Side-chain swaps in a nanobody against a peptidase S26 domain-containing protein

The target is a peptidase S26 domain-containing protein from Sulfuricurvum sp. IAE1.

Target sequence: MGMKISRQSLKPVFRSKLLWAGLAWVALFPTVYEALPTRIELTMDHSLEHSVWLTHKPFDPAKDQYGVFAPTVKNEYTRDVKYLFKEIGCRGGQELQSSITGEYFCESKYLGSAKPTDKNGKPVEHFVFNGIIPEGSFFMVGTHERSYDSRYYGFVRADQIERGARPLW

Starting nanobody, numbered sequentially along the chain: QVQLQESGGGLVQAGGSLRLSCAASGTTSSIKFTGWYRQAPGKEREFVATINRSGKTSYADSVKGRFTISRDNAKNTVYLQMNSLKPEDTAVYYCAVLVKGYTYELYWGQGTQVTVSS

Co-folded model of the target and the binder:
């Protein structure tokens, strides 16, 4: 017969419905949050002016101005990045022009330039494309001059953009 | 080859106006865009305005409503009308053209100084 150790101080804690409800909520919250079709998200990334966003699923290729997507390339610039928040600079069906020196234009709009080197002086190649963007593809940009975006890794497809976004602040 | 000559810069008091000109010569039929950039001391060159072949324009947010880009095709000249000038607008202003040849290349003028005093 097993010795009954005094576990009353432990058993009330483990038997509390409030404690177990709290533990279940903590365990389920990340799953529920990730499943929400519309949610508020924060960015600490300085590639855009805004840091508080309302995101929604699915991404609307026709109406959304911002998108959330996983990096399309794996390198030293994306190693620690799970998701990127970028603005749509140019859409499928629009004409994108890029100079050999890395200046980008969509129709009449200047989108920014690619830098020839990173912040440490290391050479960085840029994406060169001139013509009509294929339908379902997007040229994604950030507002920061050193935003790592489509100026370097090229188009992002609609099926790679997991959520649309709208700035709250 | 395209060659650019800027003119119209100078010293002006805050709230004043200037009109910059960019005269293009050479193979001008291949120009896709003409634009203005500026560079303040110790800062990187930044976009100001563009005009494309169809006459559509684009502006940096910092100059919208104050600056107007326009073109005179007969003179191959693009203008930047700068109104309500602020000391923050002090910079060397460069004309640039995007030229379609075998590749797309951006050609720069020599620059013209704009100084806005308070």
């Amino acid at each position: 017969m097993g010795m009954k150790i005094s576990r009353q101080s432990l058993k009330p804690v483990f038997r509390s419905k409030l404690l177990w409800a709290g533990l279940a909520w903590v365990a389920l919250f990340p799953t529920v949050y990730e499943a929400l079709p519309t949610r508020i998200e924060l960015t600490m990334d300085h590639s855009l002016e805004h840091s508080v966003w309302l995101t929604h699923k699915p991404f609307d290729p026709a109406k959304d101005q911002y998108g959330v997507f996983a990096p399309t390339v794996k390198n030293e610039y994306t190693r620690d990045v799970k998701y990127l928040f970028k603005e749509i600079g140019c859409r499928g069906g629009q004409e994108l022009q890029s100079s050999i020196t890395g200046e980008y234009f969509c129709e009449s709009k200047y989108l920014g330039s690619a830098k020839p080197t990173d912040k440490n002086g290391k050479p960085v190649e840029h994406f060169v494309f001139n013509g009509i963007i294929p339908e379902g593809s997007f040229f994604m940009v950030g507002t920061h001059e050193r935003s790592y975006d489509s100026r370097y890794y090229g188009f992002v497809r609609a099926d790679q953009i997991e959520r649309g976004a709208r700035p709250l602040w | 080859q395209v060659q650019l000559q800027e003119s119209g810069g100078g010293l002006v008091q805050a709230g004043g106006s200037l009109r910059l000109s960019c005269a293009a010569s050479g193979t001008t039929s291949s120009i896709k865009f003409t634009g203005w950039y500026r560079q303040a001391p110790g800062k990187e060159r930044e976009f100001v305005a563009t005009i494309n072949r169809s006459g559509k324009t684009s502006y940096a947010d910092s100059v919208k409503g104050r600056f107007t880009i326009s073109r005179d095709n007969a003179k191959n000249t693009v203008y930047l009308q700068m109104n309500s000038l602020k000391p923050e607008d002090t910079a060397v202003y460069y004309c640039a053209v995007l030229v379609k040849g075998y590749t797309y290349e951006l050609y720069w003028g020599q620059g013209t100084q704009v100084t806005v005093s308070s």

All structures and binding effects described here come from computation, and none has been measured.

Round 1. What N52S+S58V+L106F produces is weaker predicted binding. In the starting design, the first baseline, binder Asn52 and Ser58 in CDR2 only graze the target around Ser108, while Leu106 in CDR3 rests against target Glu103. The variant cannot be placed with confidence, so its contacts are unknown. A rigid ring may fit poorly at 106, but the swaps cannot be judged separately. The baseline stays.

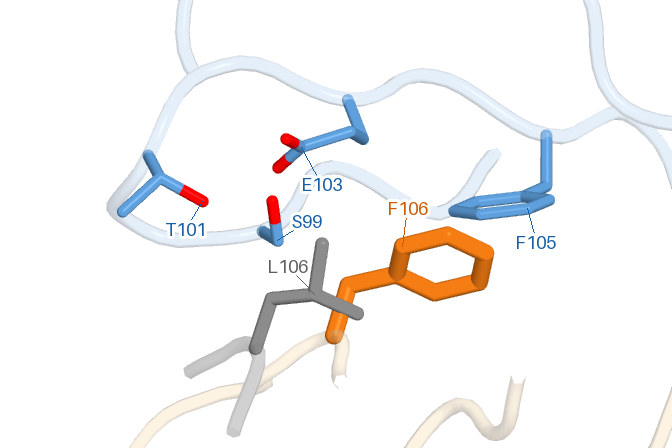
L106F beside target Ser99, Thr101, Glu103 and Phe105, with the old side chain gray, the new one orange and target residues blue. Each close-up shows one of several predicted models, with close polar atoms joined by dashes; the text goes by what most predictions agree on, which may be fewer bonds.

Round 2. Swap in L98A and the nanobody ends up a far weaker binder in the prediction, with no reliable pose. Binder Leu98 in CDR3 packs against target Phe105. A methyl group probably cannot reach far enough to cover that ring, and the leucine is kept.

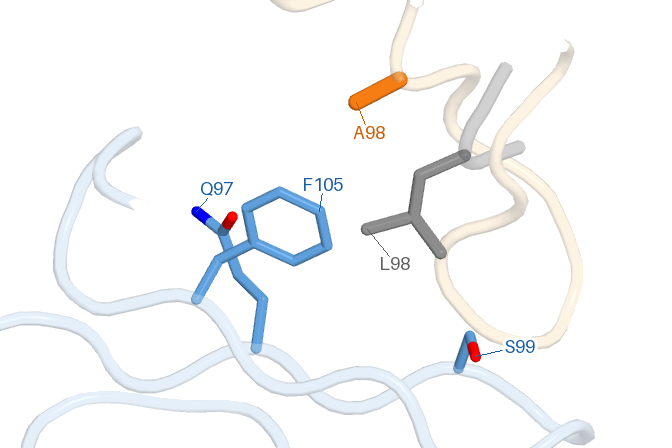
L98A with target Gln97, Ser99 and Phe105.

Round 3. The K32L+N52L+S58L variant shows much poorer predicted binding and is dropped. Binder Lys32 in CDR1 lightly touches target Glu95 and Gln97, and Asn52 and Ser58 skim the stretch from target Glu107 to Tyr110. Leucines may suit these largely polar surroundings badly, although no dependable pose is available to check this.

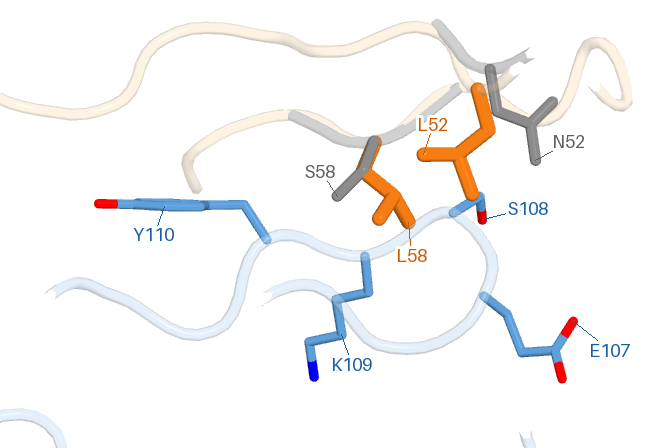
S58L and N52L, laid onto the earlier design's pose, with target Glu107, Ser108, Lys109 and Tyr110.

Round 4. Modeling suggests that, upon K32D, the binder loses much of its affinity, and its placement becomes uncertain. Although binder Lys32 makes only faint contact, it offers a positive charge near target Glu95. Aspartate reverses that charge and plausibly turns attraction into repulsion. Lysine stays.

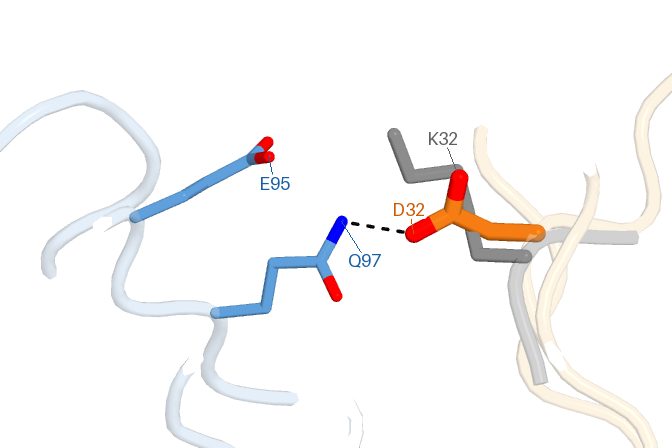
K32D with target Glu95 and Gln97.

Round 5. What L106N produces is far weaker predicted binding, without a trustworthy pose. Binder Leu106 lies against target Glu103, and the similarly sized but polar asparagine does not stand in for it. The position therefore seems to need nonpolar packing even beside an acidic residue. The baseline is unchanged.

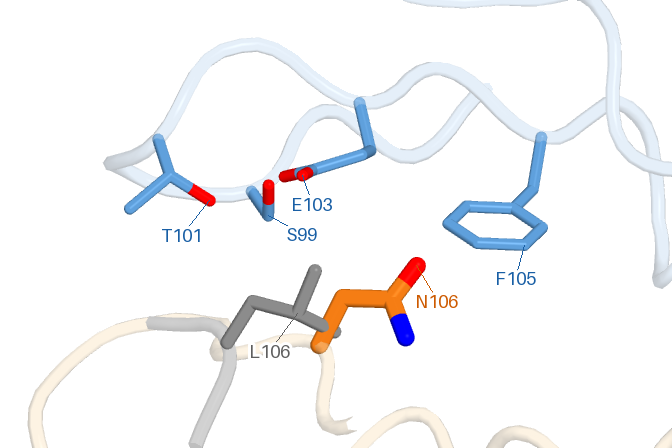
L106N with target Ser99, Thr101, Glu103 and Phe105.

Round 6. Swap in F33G+S58R+L98M and the nanobody is expected to bind far more weakly. Binder Phe33 in CDR1 packs against target Gln97, Phe105, Glu107 and Ser108. Glycine removes that side chain as methionine reshapes the other partner of target Phe105 and arginine adds a positive charge near target Lys109. Any of these could contribute, and the pose is unresolved. None is kept.

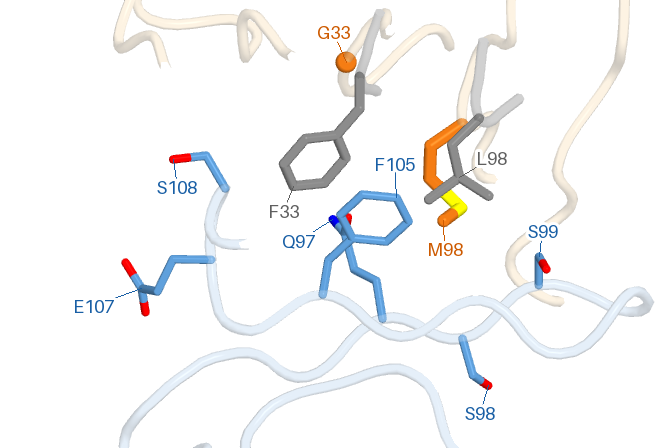
L98M and F33G with target Gln97, Ser99, Phe105, Glu107 and Ser108.

Round 7. The F33H+K56S+Y104S variant shows much poorer computed binding, has no convincing pose and is set aside. Binder Tyr104 in CDR3 packs on target Gln97 and Asn130 and forms a main-chain hydrogen bond with target Ile100. Serine could keep that bond but would offer little packing. Histidine also makes binder position 33 more polar, and Lys56, which brushes target Ser108, is replaced, so the cause remains open.

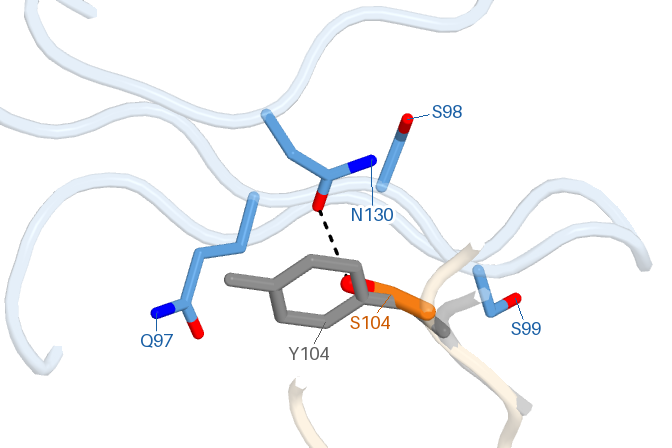
Y104S with target Gln97, Ser98, Ser99 and Asn130.

Round 8. Modeling suggests that, upon Y104F+E105N+L106Y, the binder loses a great deal of affinity. Binder position 104 keeps its ring but sheds the hydroxyl, Glu105 loses its charge where it skims target Ser99 and Ile100, and position 106 again receives an aromatic group. With the pose in doubt, these effects cannot be untangled. The baseline holds.

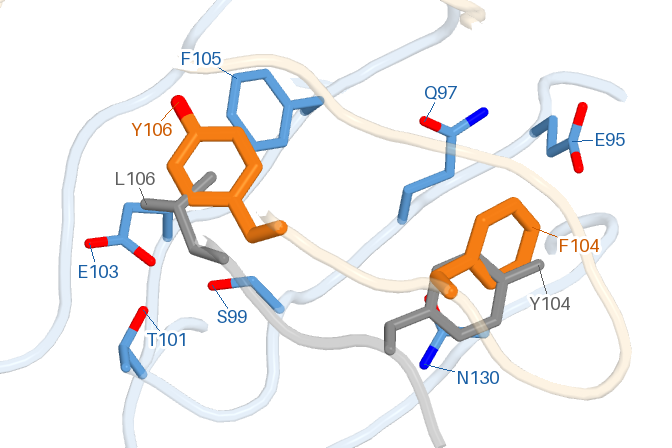
Y104F and L106Y with target Gln97, Ser99, Glu103, Phe105 and Asn130.

Round 9. What S58V+G101L+Y102D produces is essentially unaltered predicted binding. Binder Val58 touches the target as lightly as serine does, now at Glu107 and Ser108. CDR3 positions 101 and 102 make no lasting contact before or after, which probably explains their tolerance. Valine at 58 looks less likely to account for round 1, but none of these swaps is carried forward.

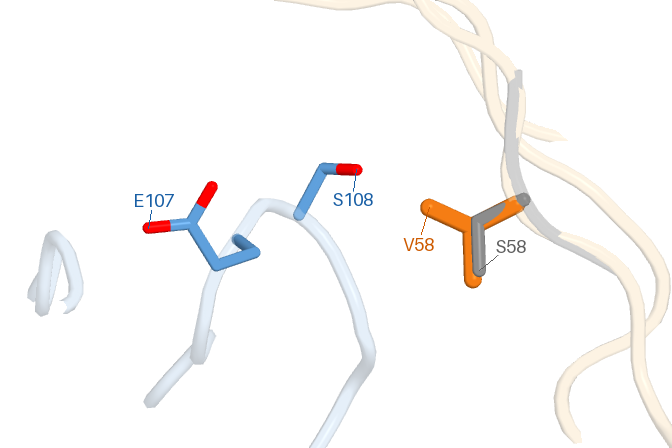
S58V, with the old binder laid onto the new pose, beside target Glu107 and Ser108.

Round 10. Swap in T103P and the nanobody ends up a stronger predicted binder. Binder Thr103 has no steady target contact, whereas proline packs against target Ile100. Its nonpolar ring suits isoleucine, and it may also stiffen CDR3 next to the main-chain hydrogen bond made by binder Tyr104. This variant becomes the baseline.

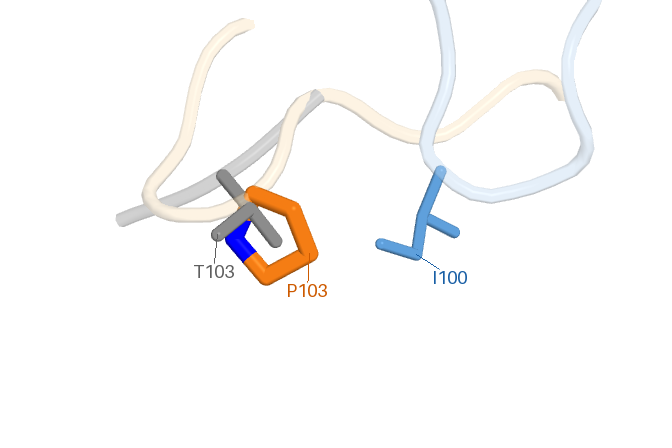
T103P with target Ile100.

Round 11. The F33Y variant shows poorer predicted binding and cannot be positioned reliably. In the current baseline, binder Phe33 packs on target Gln97 and Phe105. Tyrosine adds only a hydroxyl, which suggests that the site has little room for extra length or polarity. Phenylalanine is retained.

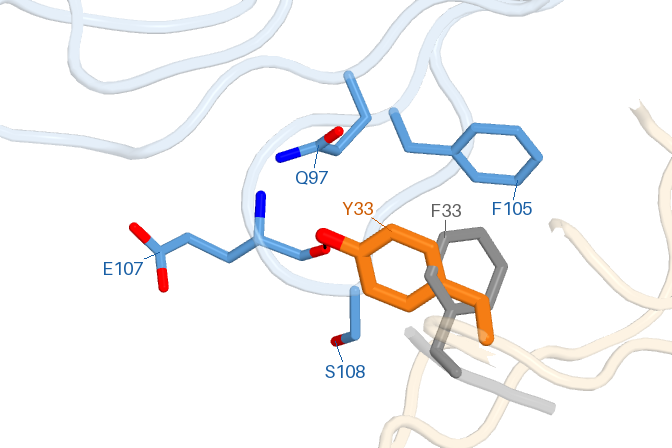
F33Y with target Gln97, Phe105, Glu107 and Ser108.

Round 12. Modeling suggests that, upon L98Q, the binder loses much of its affinity and has no well-defined pose. Binder Leu98 here packs on target Gln97 and Ser99. Although these neighbors are polar, an amide is a poor substitute, so the leucine probably serves as a nonpolar filler against the target strand. The swap is discarded.

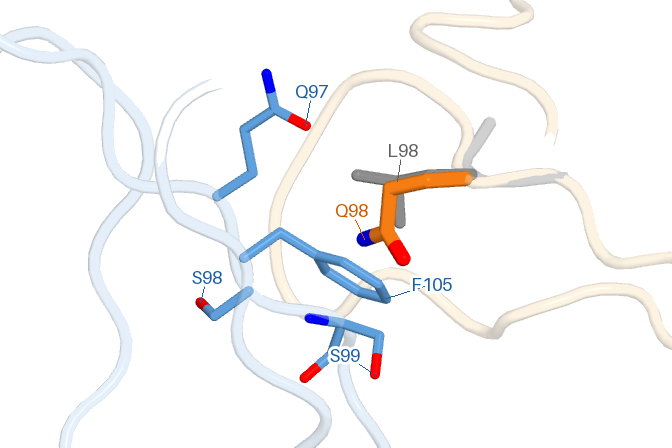
L98Q, laid onto the earlier design's pose, with target Gln97, Ser98, Ser99 and Phe105.

Round 13. What L106M produces is tighter predicted binding. Binder Leu106 packs on target Glu103 and Phe105, while methionine keeps only Glu103, and the salt bridge that the baseline makes between binder Lys32 and target Glu95 disappears. The contacts thus do not explain the gain, though a flexible nonpolar chain may settle more easily here. Met106 joins Pro103 in the baseline.

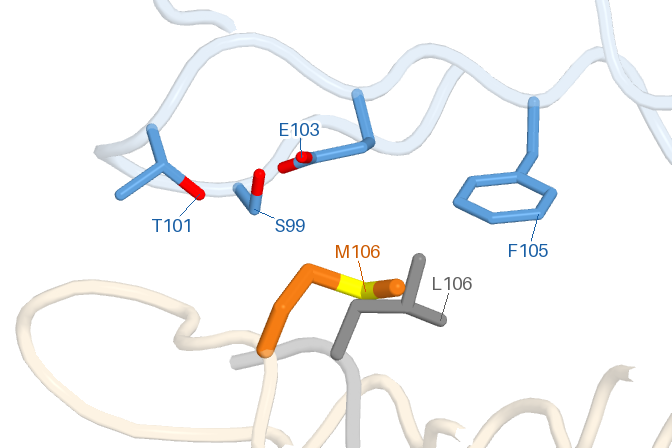
L106M with target Ser99, Thr101, Glu103 and Phe105.

Round 14. Swap in T57I and the nanobody ends up a weaker binder in the model. Binder Thr57 in CDR2 grazes target Ser108, and isoleucine makes no lasting contact. Elsewhere, binder Phe33 loses target Glu107, but binder Lys32 regains its salt bridge, and binder Leu98 and Met106 pick up target Gln97 and Phe105, respectively. These mixed shifts give no clear reason for the decline. The baseline stays.

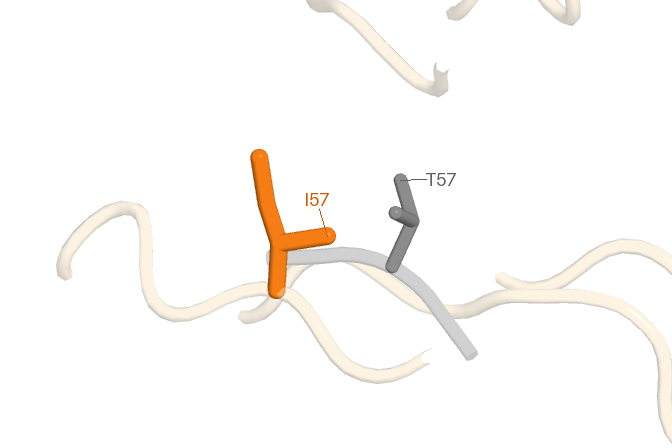
T57I, with no target residue close enough to be drawn.

Round 15. The F33Y+L98A+Y104F variant shows far poorer predicted binding, with an uncertain pose, and is not kept. Binder Phe33 and Leu98 both pack on target Phe105, and F33Y and L98A are each unfavorable alone. They could account for the loss, so little is learned about the hydroxyl of binder Tyr104, the residue that contacts target Ile100 and Asn130.

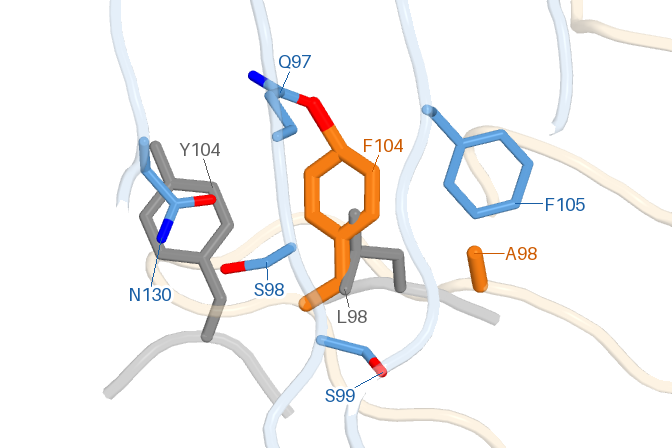
Y104F and L98A with target Gln97, Ser99, Phe105 and Asn130.

Round 16. Modeling suggests that, upon L98V, the binder loses affinity sharply and can no longer be placed securely. Binder Leu98 packs on target Ser99 and Phe105. Valine is also nonpolar, but it is shorter and branches nearer the backbone, so leucine's reach and shape appear to matter as well. Leucine remains.

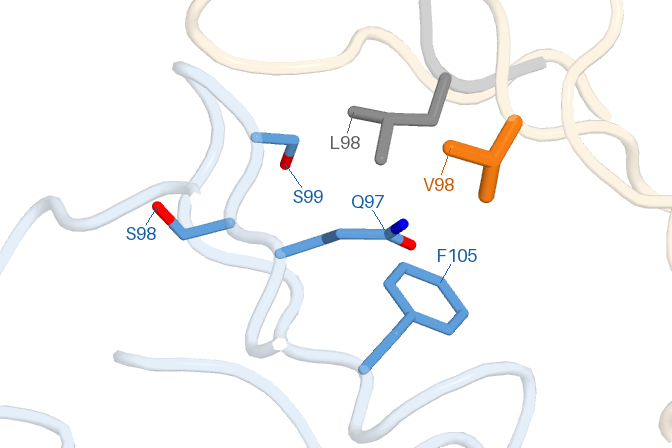
L98V with target Gln97, Ser98, Ser99 and Phe105.

Round 17. What T28I+F33I+T57I produces is tighter predicted binding. Binder Ile33 keeps the packing on target Phe105 but gives up phenylalanine's contacts with Gln97, Glu107 and Ser108. Binder position 28 still has no steady contact, and 57 still only grazes target Ser108. Meanwhile, binder Lys32 gains a salt bridge to target Glu95 and packs on Gln97, and binder Thr50 gains a hydrogen bond to the backbone of target Ser108. A smaller nonpolar residue at 33 may let its neighbors approach, but no swap can be credited individually, and T57I is unfavorable alone. All three are kept.

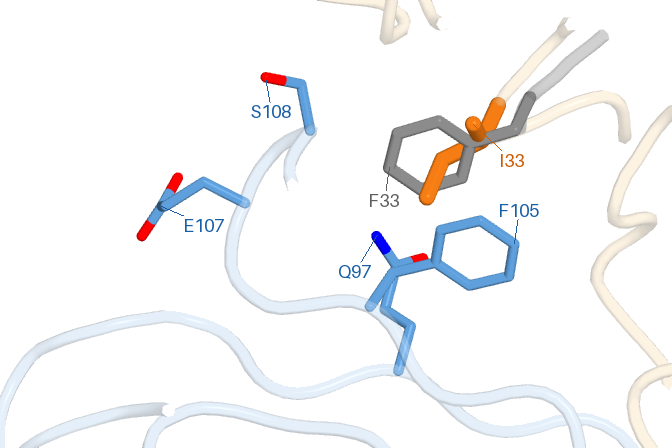
F33I with target Gln97, Phe105, Glu107 and Ser108.

The best design overall is T28I+F33I+T57I+T103P+L106M, which has a confidently modeled interface and is predicted to bind far better than the start.

Final sequence: QVQLQESGGGLVQAGGSLRLSCAASGTISSIKITGWYRQAPGKEREFVATINRSGKISYADSVKGRFTISRDNAKNTVYLQMNSLKPEDTAVYYCAVLVKGYPYEMYWGQGTQVTVSS

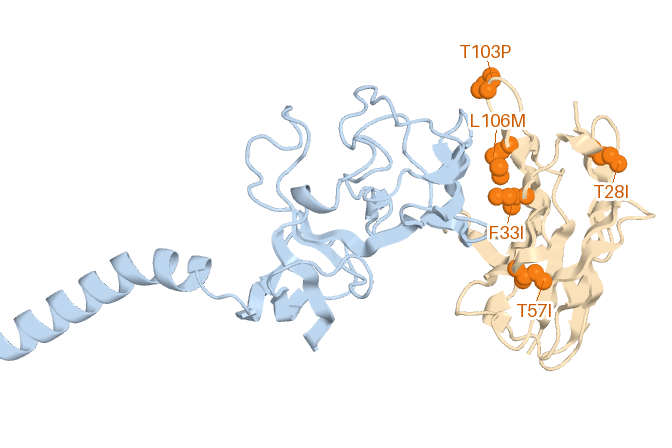
The whole final complex, with the target pale blue, the binder pale orange and the side chains that differ from the start as orange spheres.

The predictions favor a binder that covers target Phe105 and its neighbors with well-fitted nonpolar side chains: leucine at 98, methionine at 106, and isoleucine or phenylalanine at 33. They also favor proline at binder position 103 against target Ile100, beside Tyr104, which hydrogen bonds to that residue through the backbone and packs on target Asn130. Framework Tyr37 and Phe47 supply aromatic packing against target Tyr110, although neither is varied here.

Around this core, the final model pairs opposite charges: binder Lys32 with target Glu95, binder Lys56 with target Glu107, and binder Glu44 with target Lys115, though Glu44 also lies near the like-charged target Glu145. In CDR2, small polar residues fit along target Ser108 and Lys109, with Thr50 and Ser58 hydrogen bonding and Asn52 packing.

The predictions most clearly disfavor a shorter or polar residue at binder position 98, asparagine at 106, a negative charge at 32 and, less strongly, tyrosine at 33. Aromatic residues at 106 and replacements of Tyr104 also fare poorly, but only in combinations, so those cautions are less certain.